The target is a DUF4357 domain-containing protein from Bacillota.

Target sequence: MLLFMKRKSRKSGQVIEASCKRTNEGFVVLQGSHIETIDSESIPPGIKERRQRAKIDENGILQENILFRSPSYAAAFVIGGHVNGLVEWKTKDGVSLKEIENSEEN

Starting nanobody, numbered sequentially along its chain: QVQLQESGGGLVQPGGSLRLSCAASGSKFRFDVAGWYRQPPGKQREWVATIFSSGRANYADSVKGRFAISRDNAKNTVYLQMNDLKPEDTAVYYCNAYDVTNESWGQGTQVTVSS

Backbone model:
Amino acid sequence: MLLFMKRKSRKSGQVIEASCKRTNEGFVVLQGSHIETIDSESIPPGIKERRQRAKIDENGILQENILFRSPSYAAAFVIGGHVNGLVEWKTKDGVSLKEIENSEEN
Amino acid sequence: QVQLQESGGGLVQPGGSLRLSCAASGSKFRFDVAGWYRQPPGKQREWVATIFSSGRANYADSVKGRFAISRDNAKNTVYLQMNDLKPEDTAVYYCNAYDVTNESWGQGTQVTVSS
């Protein structure tokens, strides 16, 4: 399942556009995604370290796929701050991951 | 069912150019995220370029400044303009596209850069 994030960063003023794939093992942020280059003060320390080790080019473009255990970690990696991945990750039609997971429980 | 068809591959000399096309067939298919990948001889498939529905394009380091991905929504087609081709660009090139929940791949087109 492919999910998208597109939002304007208040930190950089750039539009951040990224995608991830939901798999049985977690959430894979896909290479080609735009990663916010400026960390917020709220960034989880483990995500800060992962961003420092990731293959990201000078323009903030991810050069590798990265697996995260949770949608919030995947979103925090992209945005550089603490966020709710259930709300931020959406299908192309704007359906949030929270809505998808609620329908799957029924 | 959506099918992706690549075209435009061939033999070209170093420094030459090629334009690859990836056309989607099928009702109502849209390229939400599309990309190009390549598989060099005896190596694993590697990412080349991605284009989002917004038109934003992103590239692997090895092809920046030489390759350009674009899209034509009216023709339901994605392109890869390859300039300043080098022998290391020799590979089978695959287009890849996503809609709603599905990932689709083309069959591949051979690009050979050789004198």
């Amino acid at each position: 399942m492919l999910l998208f994030m597109k939002r304007k960063s208040r930190k950089s003023g750039q539009v951040i556009e990224a995608s991830c794939k939901r798999t049985n093992e977690g959430f894979v942020v896909l290479q080609g995604s735009h990663i916010e280059t400026i960390d917020s003060e709220s960034i989880p320390p483990g995500i800060k370290e992962r961003r420092q080790r990731a293959k990201i080019d000078e323009n903030g473009i991810l050069q590798e796929n990265i697996l995260f255990r949770s949608p919030s970690y995947a979103a925090a990696f992209v945005i550089g701050g603490h966020v709710n991945g259930l709300v931020e990750w959406k299908t192309k039609d704007g359906v949030s991951l929270k809505e998808i997971e609620n329908s799957e429980e029924n | 069912q959506v099918q992706l068809q690549e075209s435009g591959g061939g033999l070209v000399q170093p420094g030459g150019s090629l334009r690859l096309s990836c056309a989607a067939s099928g009702s109502k298919f849209r390229f939400d995220v599309a990309g190009w990948y390549r598989q060099p001889p005896g190596k694993q498939r590697e990412w080349v370029a991605t284009i989002f529905s917004s038109g934003r394009a992103n590239y692997a380091d090895s092809v920046k400044g030489r390759f350009a991905i674009s899209r034509d929504n009216a023709k339901n087609t994605v392109y890869l303009q390859m300039n300043d081709l080098k022998p290391e660009d020799t590979a089978v090139y695959y287009c890849n596209a996503y809609d709603v929940t599905n990932e689709s791949w083309g069959q591949g087109t051979q690009v050979t850069v050789s004198s």

Every structure and every change in binding described here comes from computation, not from measurement.

## Positions 32, 54 and 59

What happens when the binder takes three conservative substitutions, D32->E, S54->T and Y59->F? In CDR1, D32 rests against target F4 and forms a salt bridge with K92. In CDR2, S54 hydrogen-bonds to target E17, and the backbone of Y59 to target Q63.

Predicted affinity falls, so the starting design remains the baseline. The variant cannot be placed reliably on the target, which leaves the cause open.

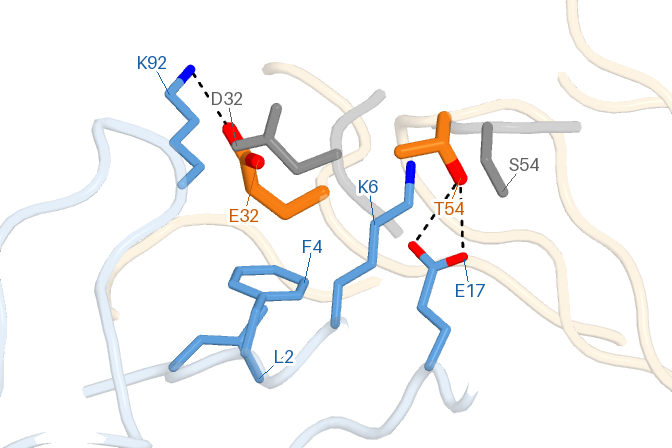
D32->E and S54->T near target F4, E17 and K92, with old side chains gray, new ones orange and target residues blue. These views use one predicted model apiece and draw its polar contacts as dashes; only those that persist from model to model count as bonds in the text.

## Positions 32 and 102

How does D32->E fare alongside N102->D? Binder D32 pairs with target K92, while N102 in CDR3 has no lasting contact.

Again predicted affinity falls, with no dependable structure, and the baseline stands. Both variants so far share E32, which hints that the longer acid fits poorly, though neither tests it alone.

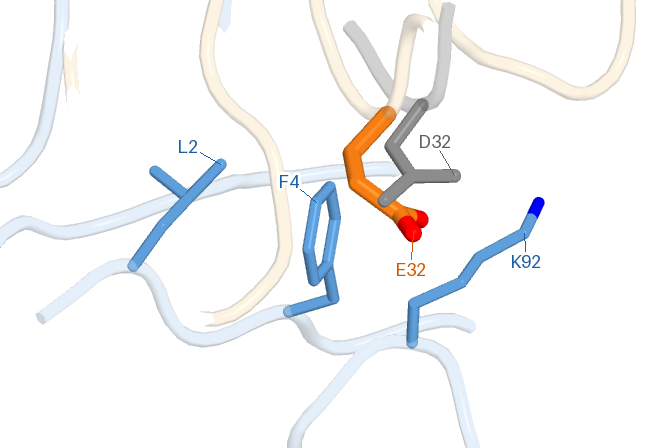
D32->E beside target L2, F4 and K92.

## Positions 52 and 53

What do two leucines in CDR2, F52->L and S53->L, do? Binder F52 lies against target E17 and A18, and S53 has no regular partner.

Predicted affinity rises, and this variant becomes the baseline. L52 keeps the E17 contact, and L53 reaches target F4 and K92. Binder Y37 and T50 also engage target Q31 and G32, although backbone hydrogen bonds to target Q63 disappear. The gain may come from covering the F4 ring and the hydrocarbon stem of K92.

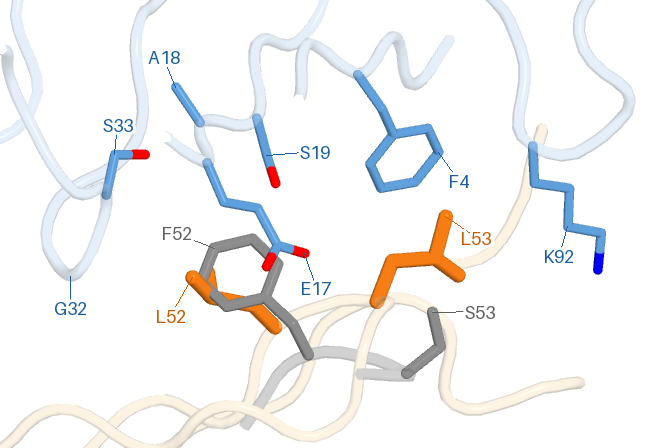
F52->L and S53->L among target F4, E17, A18 and K92.

## Positions 56 and 99

What follows from R56->K with D99->Q? R56 in CDR2 leans on target H34 and hydrogen-bonds to both H34 and the V15 backbone. D99 in CDR3 only grazes target L2.

The variant is set aside because predicted affinity falls. K56 still bonds to H34 but loses arginine's other contacts, Q99 has no stable partner, and binder T50 leaves target G32. Lysine's single amine probably cannot replace the broad, flat guanidinium group.

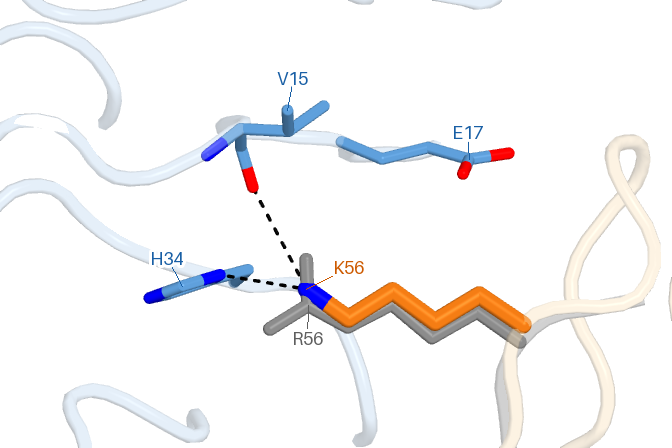
R56->K near target V15, E17 and H34.

## Positions 30 and 54

How do the charge changes R30->D and S54->K play out? R30 in CDR1 brushes target K92, and binder S54 bonds to target E17 through both backbone and side chain.

Predicted affinity falls sharply, and the baseline is unchanged. Both new charges look complementary to their target neighbours, yet no credible complex emerges. Losing serine's compact hydrogen bond is one possible cause.

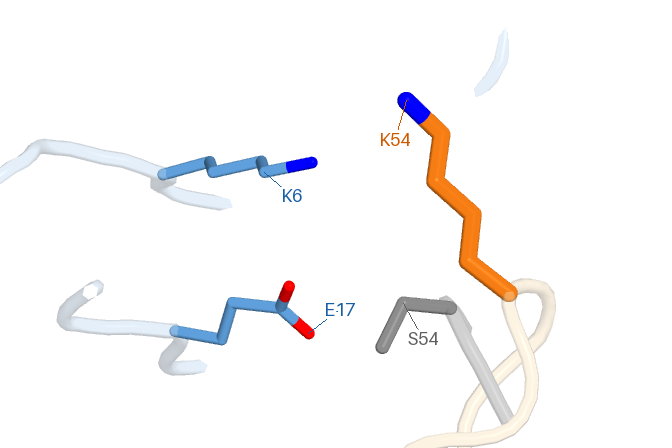
S54->K beside target K6 and E17.

## Positions 30 and 56

What if two binder arginines turn aromatic, through R30->F and R56->Y? R30 sits at the edge of target K92, whereas R56 holds target V15 and H34.

There is a large fall in predicted affinity, and neither substitution is kept. The binding geometry is uncertain, but tyrosine is unlikely to reproduce the hydrogen bonds of R56.

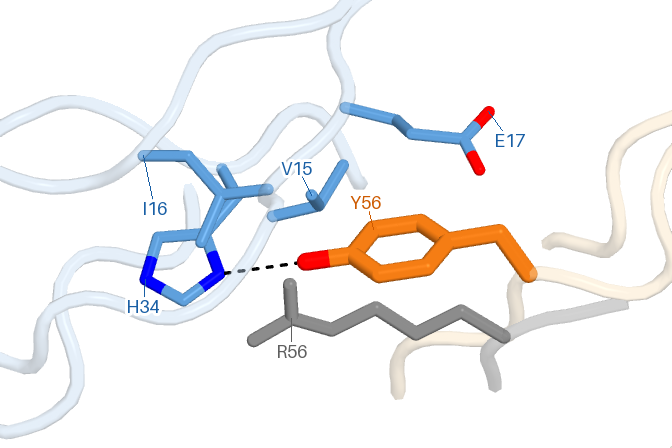
R56->Y near target V15, E17 and H34.

## Positions 30 and 100

What is the effect of R30->S with V100->E? Binder R30 skims the similarly charged target K92, and V100 in CDR3 shares a backbone hydrogen bond with target L2.

Predicted affinity rises, and both substitutions enter the baseline. S30 hydrogen-bonds to K92, plausibly replacing repulsion with attraction. E100 preserves the backbone bond but brings its charge close to target D93, so it may be tolerated more than helpful. Binder Y37 and N58 lose some packing against target Q31 and G32.

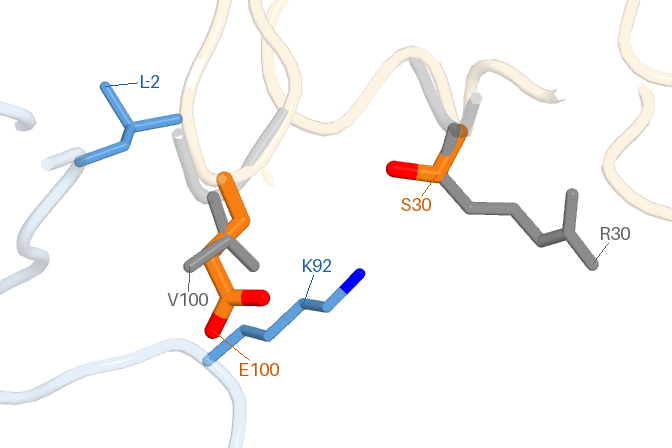
V100->E and R30->S with target L2 and K92.

## Positions 50 and 56

How does CDR2 respond to T50->H and R56->S? Binder T50 sits against target G32, and R56 bonds to target V15 and H34.

Predicted affinity falls steeply, leaving the baseline in place. No trustworthy structure shows why. Serine is probably too short to do arginine's job, and histidine may crowd G32.

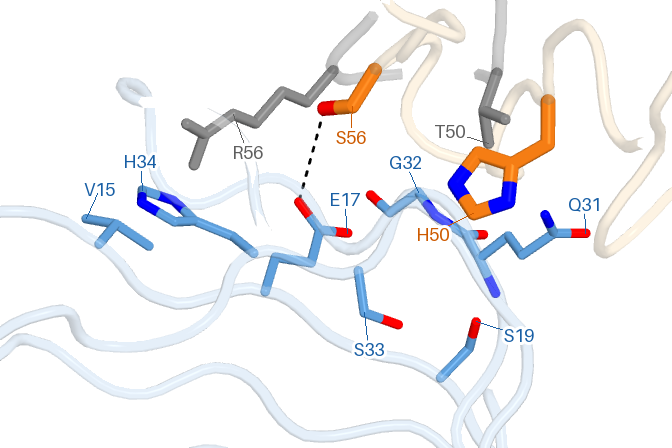
T50->H and R56->S near target V15, G32 and H34.

## Positions 33 and 53

What comes of V33->L with L53->D? V33 in CDR1 touches target F4. Binder L53 covers target F4 and K92, and its backbone bonds to E17.

A large fall in predicted affinity rules this variant out. L33 contacts target L2 and F4, while D53 forms a salt bridge with K92 but leaves F4. Binder positions 53 and 54 lose their hydrogen bonds to E17, although R56 gains a salt bridge to it. The new charge pairs apparently cannot repay the lost packing and hydrogen bonds.

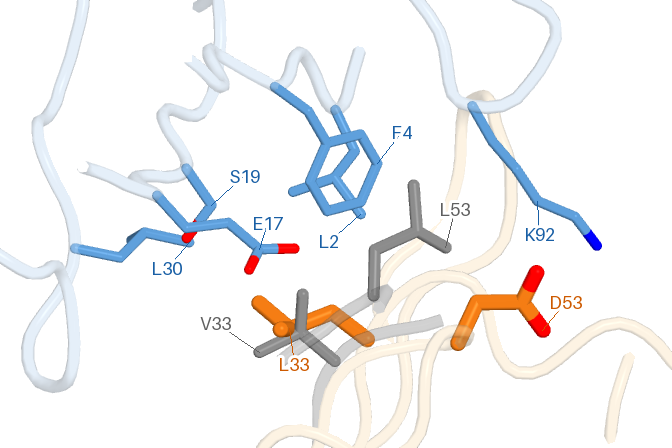
V33->L and L53->D among target L2, F4, E17 and K92.

## Positions 98 and 101

What do Y98->L and T101->Y do in CDR3? Binder Y98 lies against target L2 and L30, and T101 makes no consistent contact.

With this pair predicted affinity rises, giving a new baseline. L98 retains L2, and Y101 settles against target M1. Binder V33 now also reaches L2, and N58 regains its packing with target G32. Fuller coverage of the target's nonpolar first residues is a likely explanation.

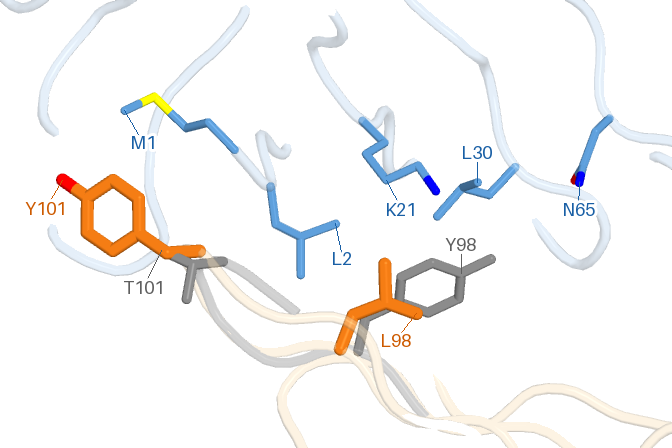
Y98->L and T101->Y near target M1, L2 and L30.

## Positions 54 and 58

What happens with S54->G and N58->Q in CDR2? Binder S54 bonds to target E17. N58 fits against target G32 and I61 and hydrogen-bonds to the G32 backbone.

Predicted affinity falls a long way, and the baseline stays. The complex is too uncertain to read, but glycine removes a bonding hydroxyl, and glutamine may carry its amide past G32.

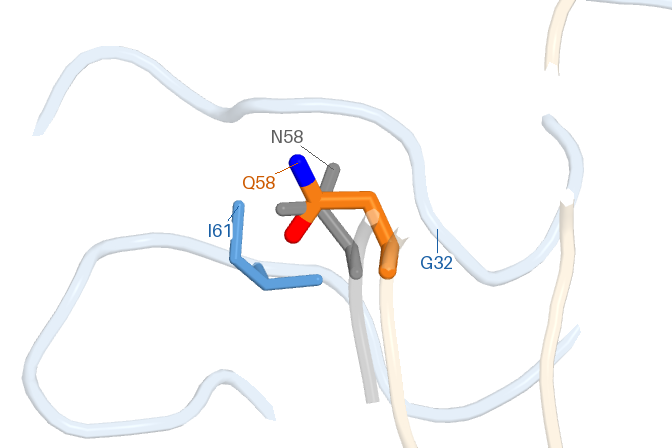
N58->Q beside target G32 and I61.

## Positions 52, 99 and 100

How do L52->F, D99->M and E100->L work together? Binder L52 touches target E17, and D99 grazes target L2. E100 bonds to the L2 backbone while sitting near the acidic target D93.

All three join the baseline, as predicted affinity rises. F52 spans target F4, E17 and A18, while M99 remains marginal. L100 keeps the backbone bond and nestles against target M1 and T91. Binder K64 gains a salt bridge with target E58, but L53 loses its contacts. Added nonpolar contact and relief of charge repulsion could both contribute.

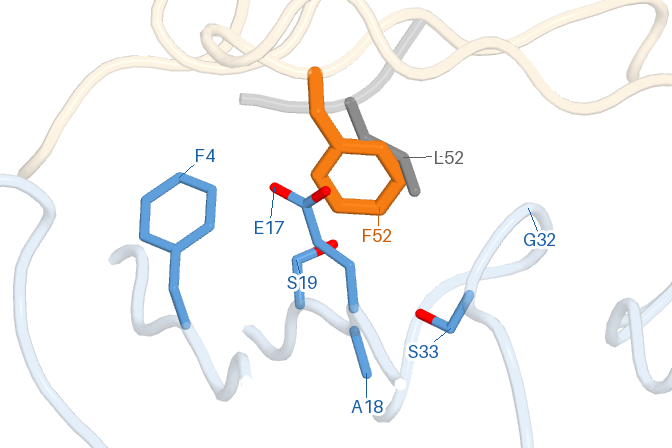
L52->F near target F4, E17 and A18.

## Positions 31 to 33

What results from changing CDR1 by F31->I, D32->G and V33->L? Binder F31 has no settled contact, D32 forms a salt bridge with target K92, and V33 meets target L2 and F4.

Predicted affinity rises, and the three are carried forward. I31 and G32 touch the target only lightly, and L33 rests on F4. The salt bridge is gone, but K92 now bonds to the backbone of binder F29 and contacts L53. Glycine may let the loop settle differently around K92. Since L33 is accommodated here, D53 looks the likelier cause of the earlier fall with V33->L.

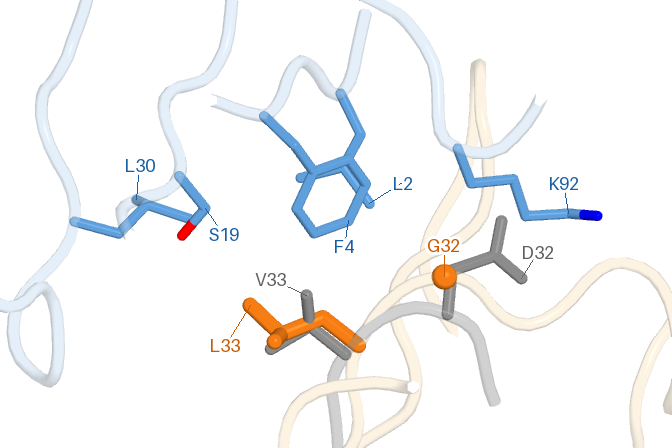
V33->L and D32->G among target L2, F4 and K92.

## Positions 50 and 54

Where do T50->S and S54->L lead? Binder T50 now just brushes target Q31 and G32, and S54 hydrogen-bonds to target E17.

Predicted affinity falls, so both are dropped. S50 and L54 make only glancing contacts, with target Q31 and K6 respectively. Binder R56 moves against E17, and framework W47 loses target Q63. Leucine's side chain cannot hydrogen-bond to E17, which may explain the loss.

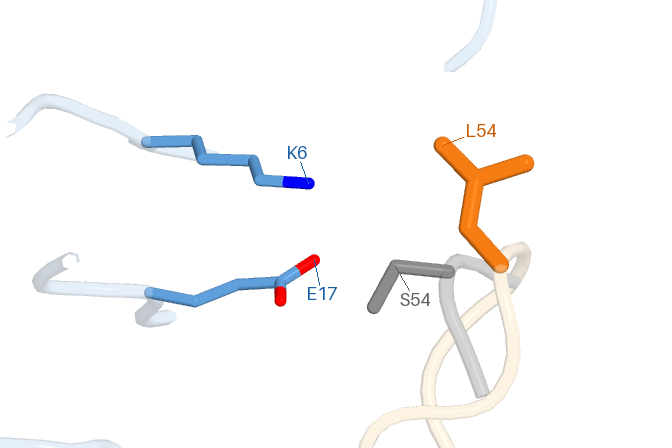
S54->L beside target K6 and E17.

## Positions 33 and 100

What about L33->D with L100->F? Binder L33 rests on target F4, and L100 contacts target M1 and T91 while bonding to the L2 backbone.

The fall in predicted affinity is large, and the baseline holds. No reliable arrangement is found. Burying an acid beside F4 would probably be costly, and the ring at position 100 may also fit badly.

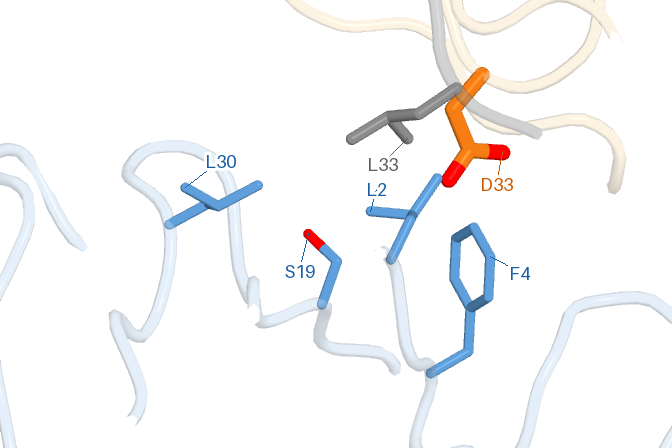
L33->D laid onto the baseline's pose, near target L2, F4 and L30.

## Positions 31 and 100

How does the binder take I31->V and L100->W? I31 lightly touches target K92, and L100 lies against target M1 and T91.

Predicted affinity falls markedly, and the variant is discarded. W100 keeps leucine's contacts and adds target I100, but V31 has no steady partner and binder F29 loses its bond to K92. These changes do not readily explain so large a fall, though the bulky ring might displace neighbouring loops.

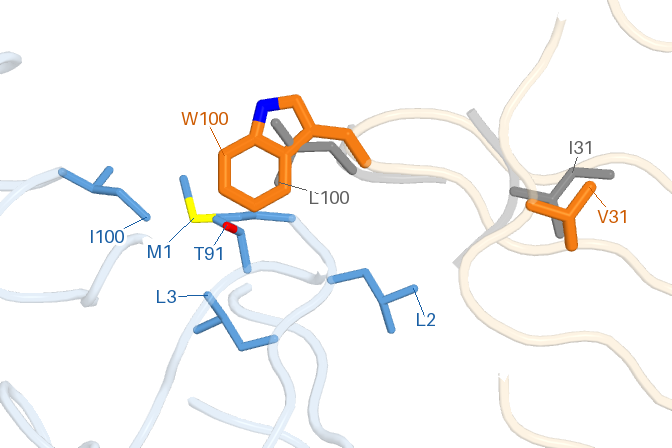
L100->W and I31->V with target M1, L2, T91 and I100.

## Positions 32 and 54

What do the larger side chains of G32->L and S54->R bring? Binder G32 sits loosely by target L2, F4 and K92, and S54 bonds to target E17.

Here predicted affinity falls, and the baseline is retained. L32 presses against all three neighbours, and binder Y37, R56 and L98 gain contacts. However, R54 finds no stable partner, binder F29 and L53 lose K92, and L33 loses F4. Filling position 32 may push other residues off the target, adding to the loss of the E17 bond.

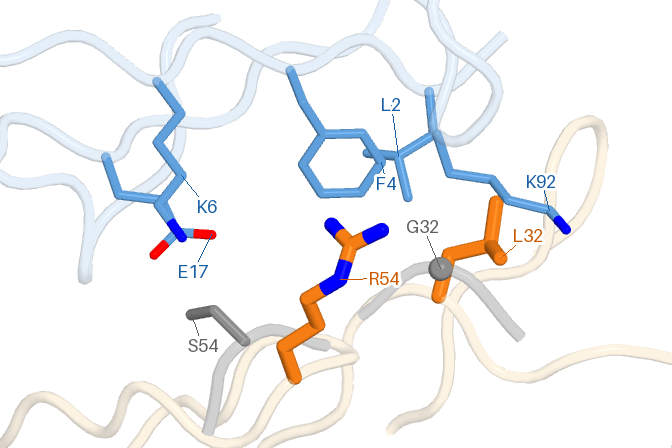
G32->L and S54->R among target L2, F4, E17 and K92.

## Positions 33 and 101

What is the effect of two acids, L33->D and Y101->E? Binder L33 covers target F4, and Y101 covers target M1.

Predicted affinity falls heavily, with no well-defined complex, and neither is adopted. Both put charge against nonpolar side chains. The two variants containing D33 fare similarly, suggesting that this position needs a hydrophobic residue.

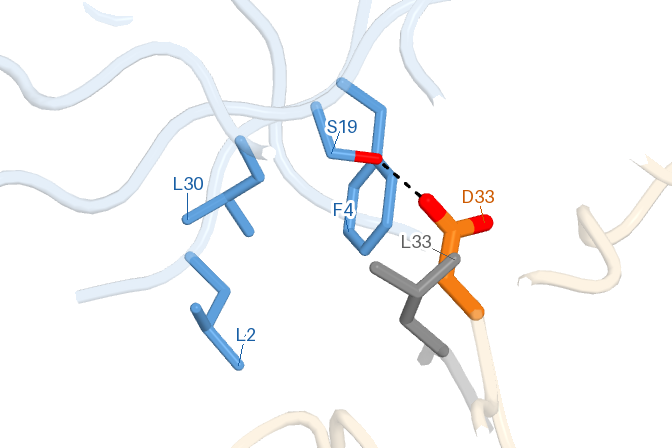
L33->D near target L2, F4 and L30.

## The resulting design

Which design comes out best? It is the baseline reached with F31->I, D32->G and V33->L, which also carries R30->S, S53->L, Y98->L, D99->M, V100->L and T101->Y relative to the start. Its predicted affinity is far above the starting nanobody's, and its interface is modelled with confidence.

Final sequence: QVQLQESGGGLVQPGGSLRLSCAASGSKFSIGLAGWYRQPPGKQREWVATIFLSGRANYADSVKGRFAISRDNAKNTVYLQMNDLKPEDTAVYYCNALMLYNESWGQGTQVTVSS

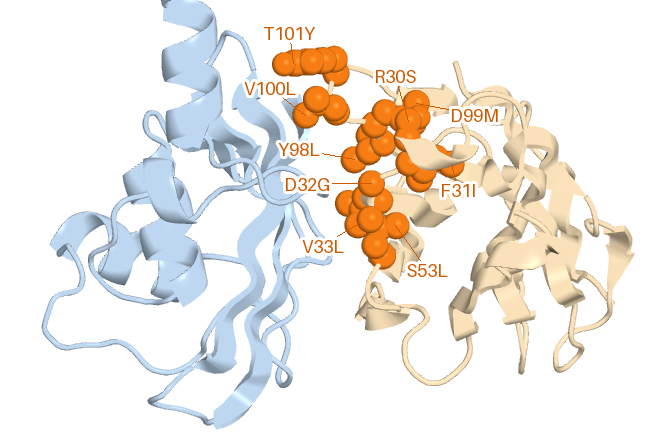
The final complex, with the target pale blue, the binder pale orange and side chains that differ from the start as orange spheres.

## What the target wants

What do the predictions favor? Since substitutions always come in groups, preferences at single positions are inferences. One is nonpolar cover for target M1, L2 and F4 and the stem of K92, supplied by binder L33, F52, L53, L98, L100 and Y101. Backbone hydrogen bonds from binder F29 to target K92 and from L100 to target L2 accompany it, and a small residue at position 32 seems to leave room for this arrangement.

The other is a set of closely fitted polar groups in CDR2: serine at 54 for target E17, arginine at 56 for target V15 and H34, and asparagine at 58 for target G32. Predicted affinity falls in every variant that replaces one of them. Nearby, binder W47, Y59 and D61 meet target Q63, and K64 pairs with target D57 and E58.

The predictions argue against acids at binder positions 33 and 53, long side chains at 32 and aromatic rings at 100. They also discourage adding a salt bridge or extra bulk at the expense of existing hydrogen bonds and nonpolar contacts.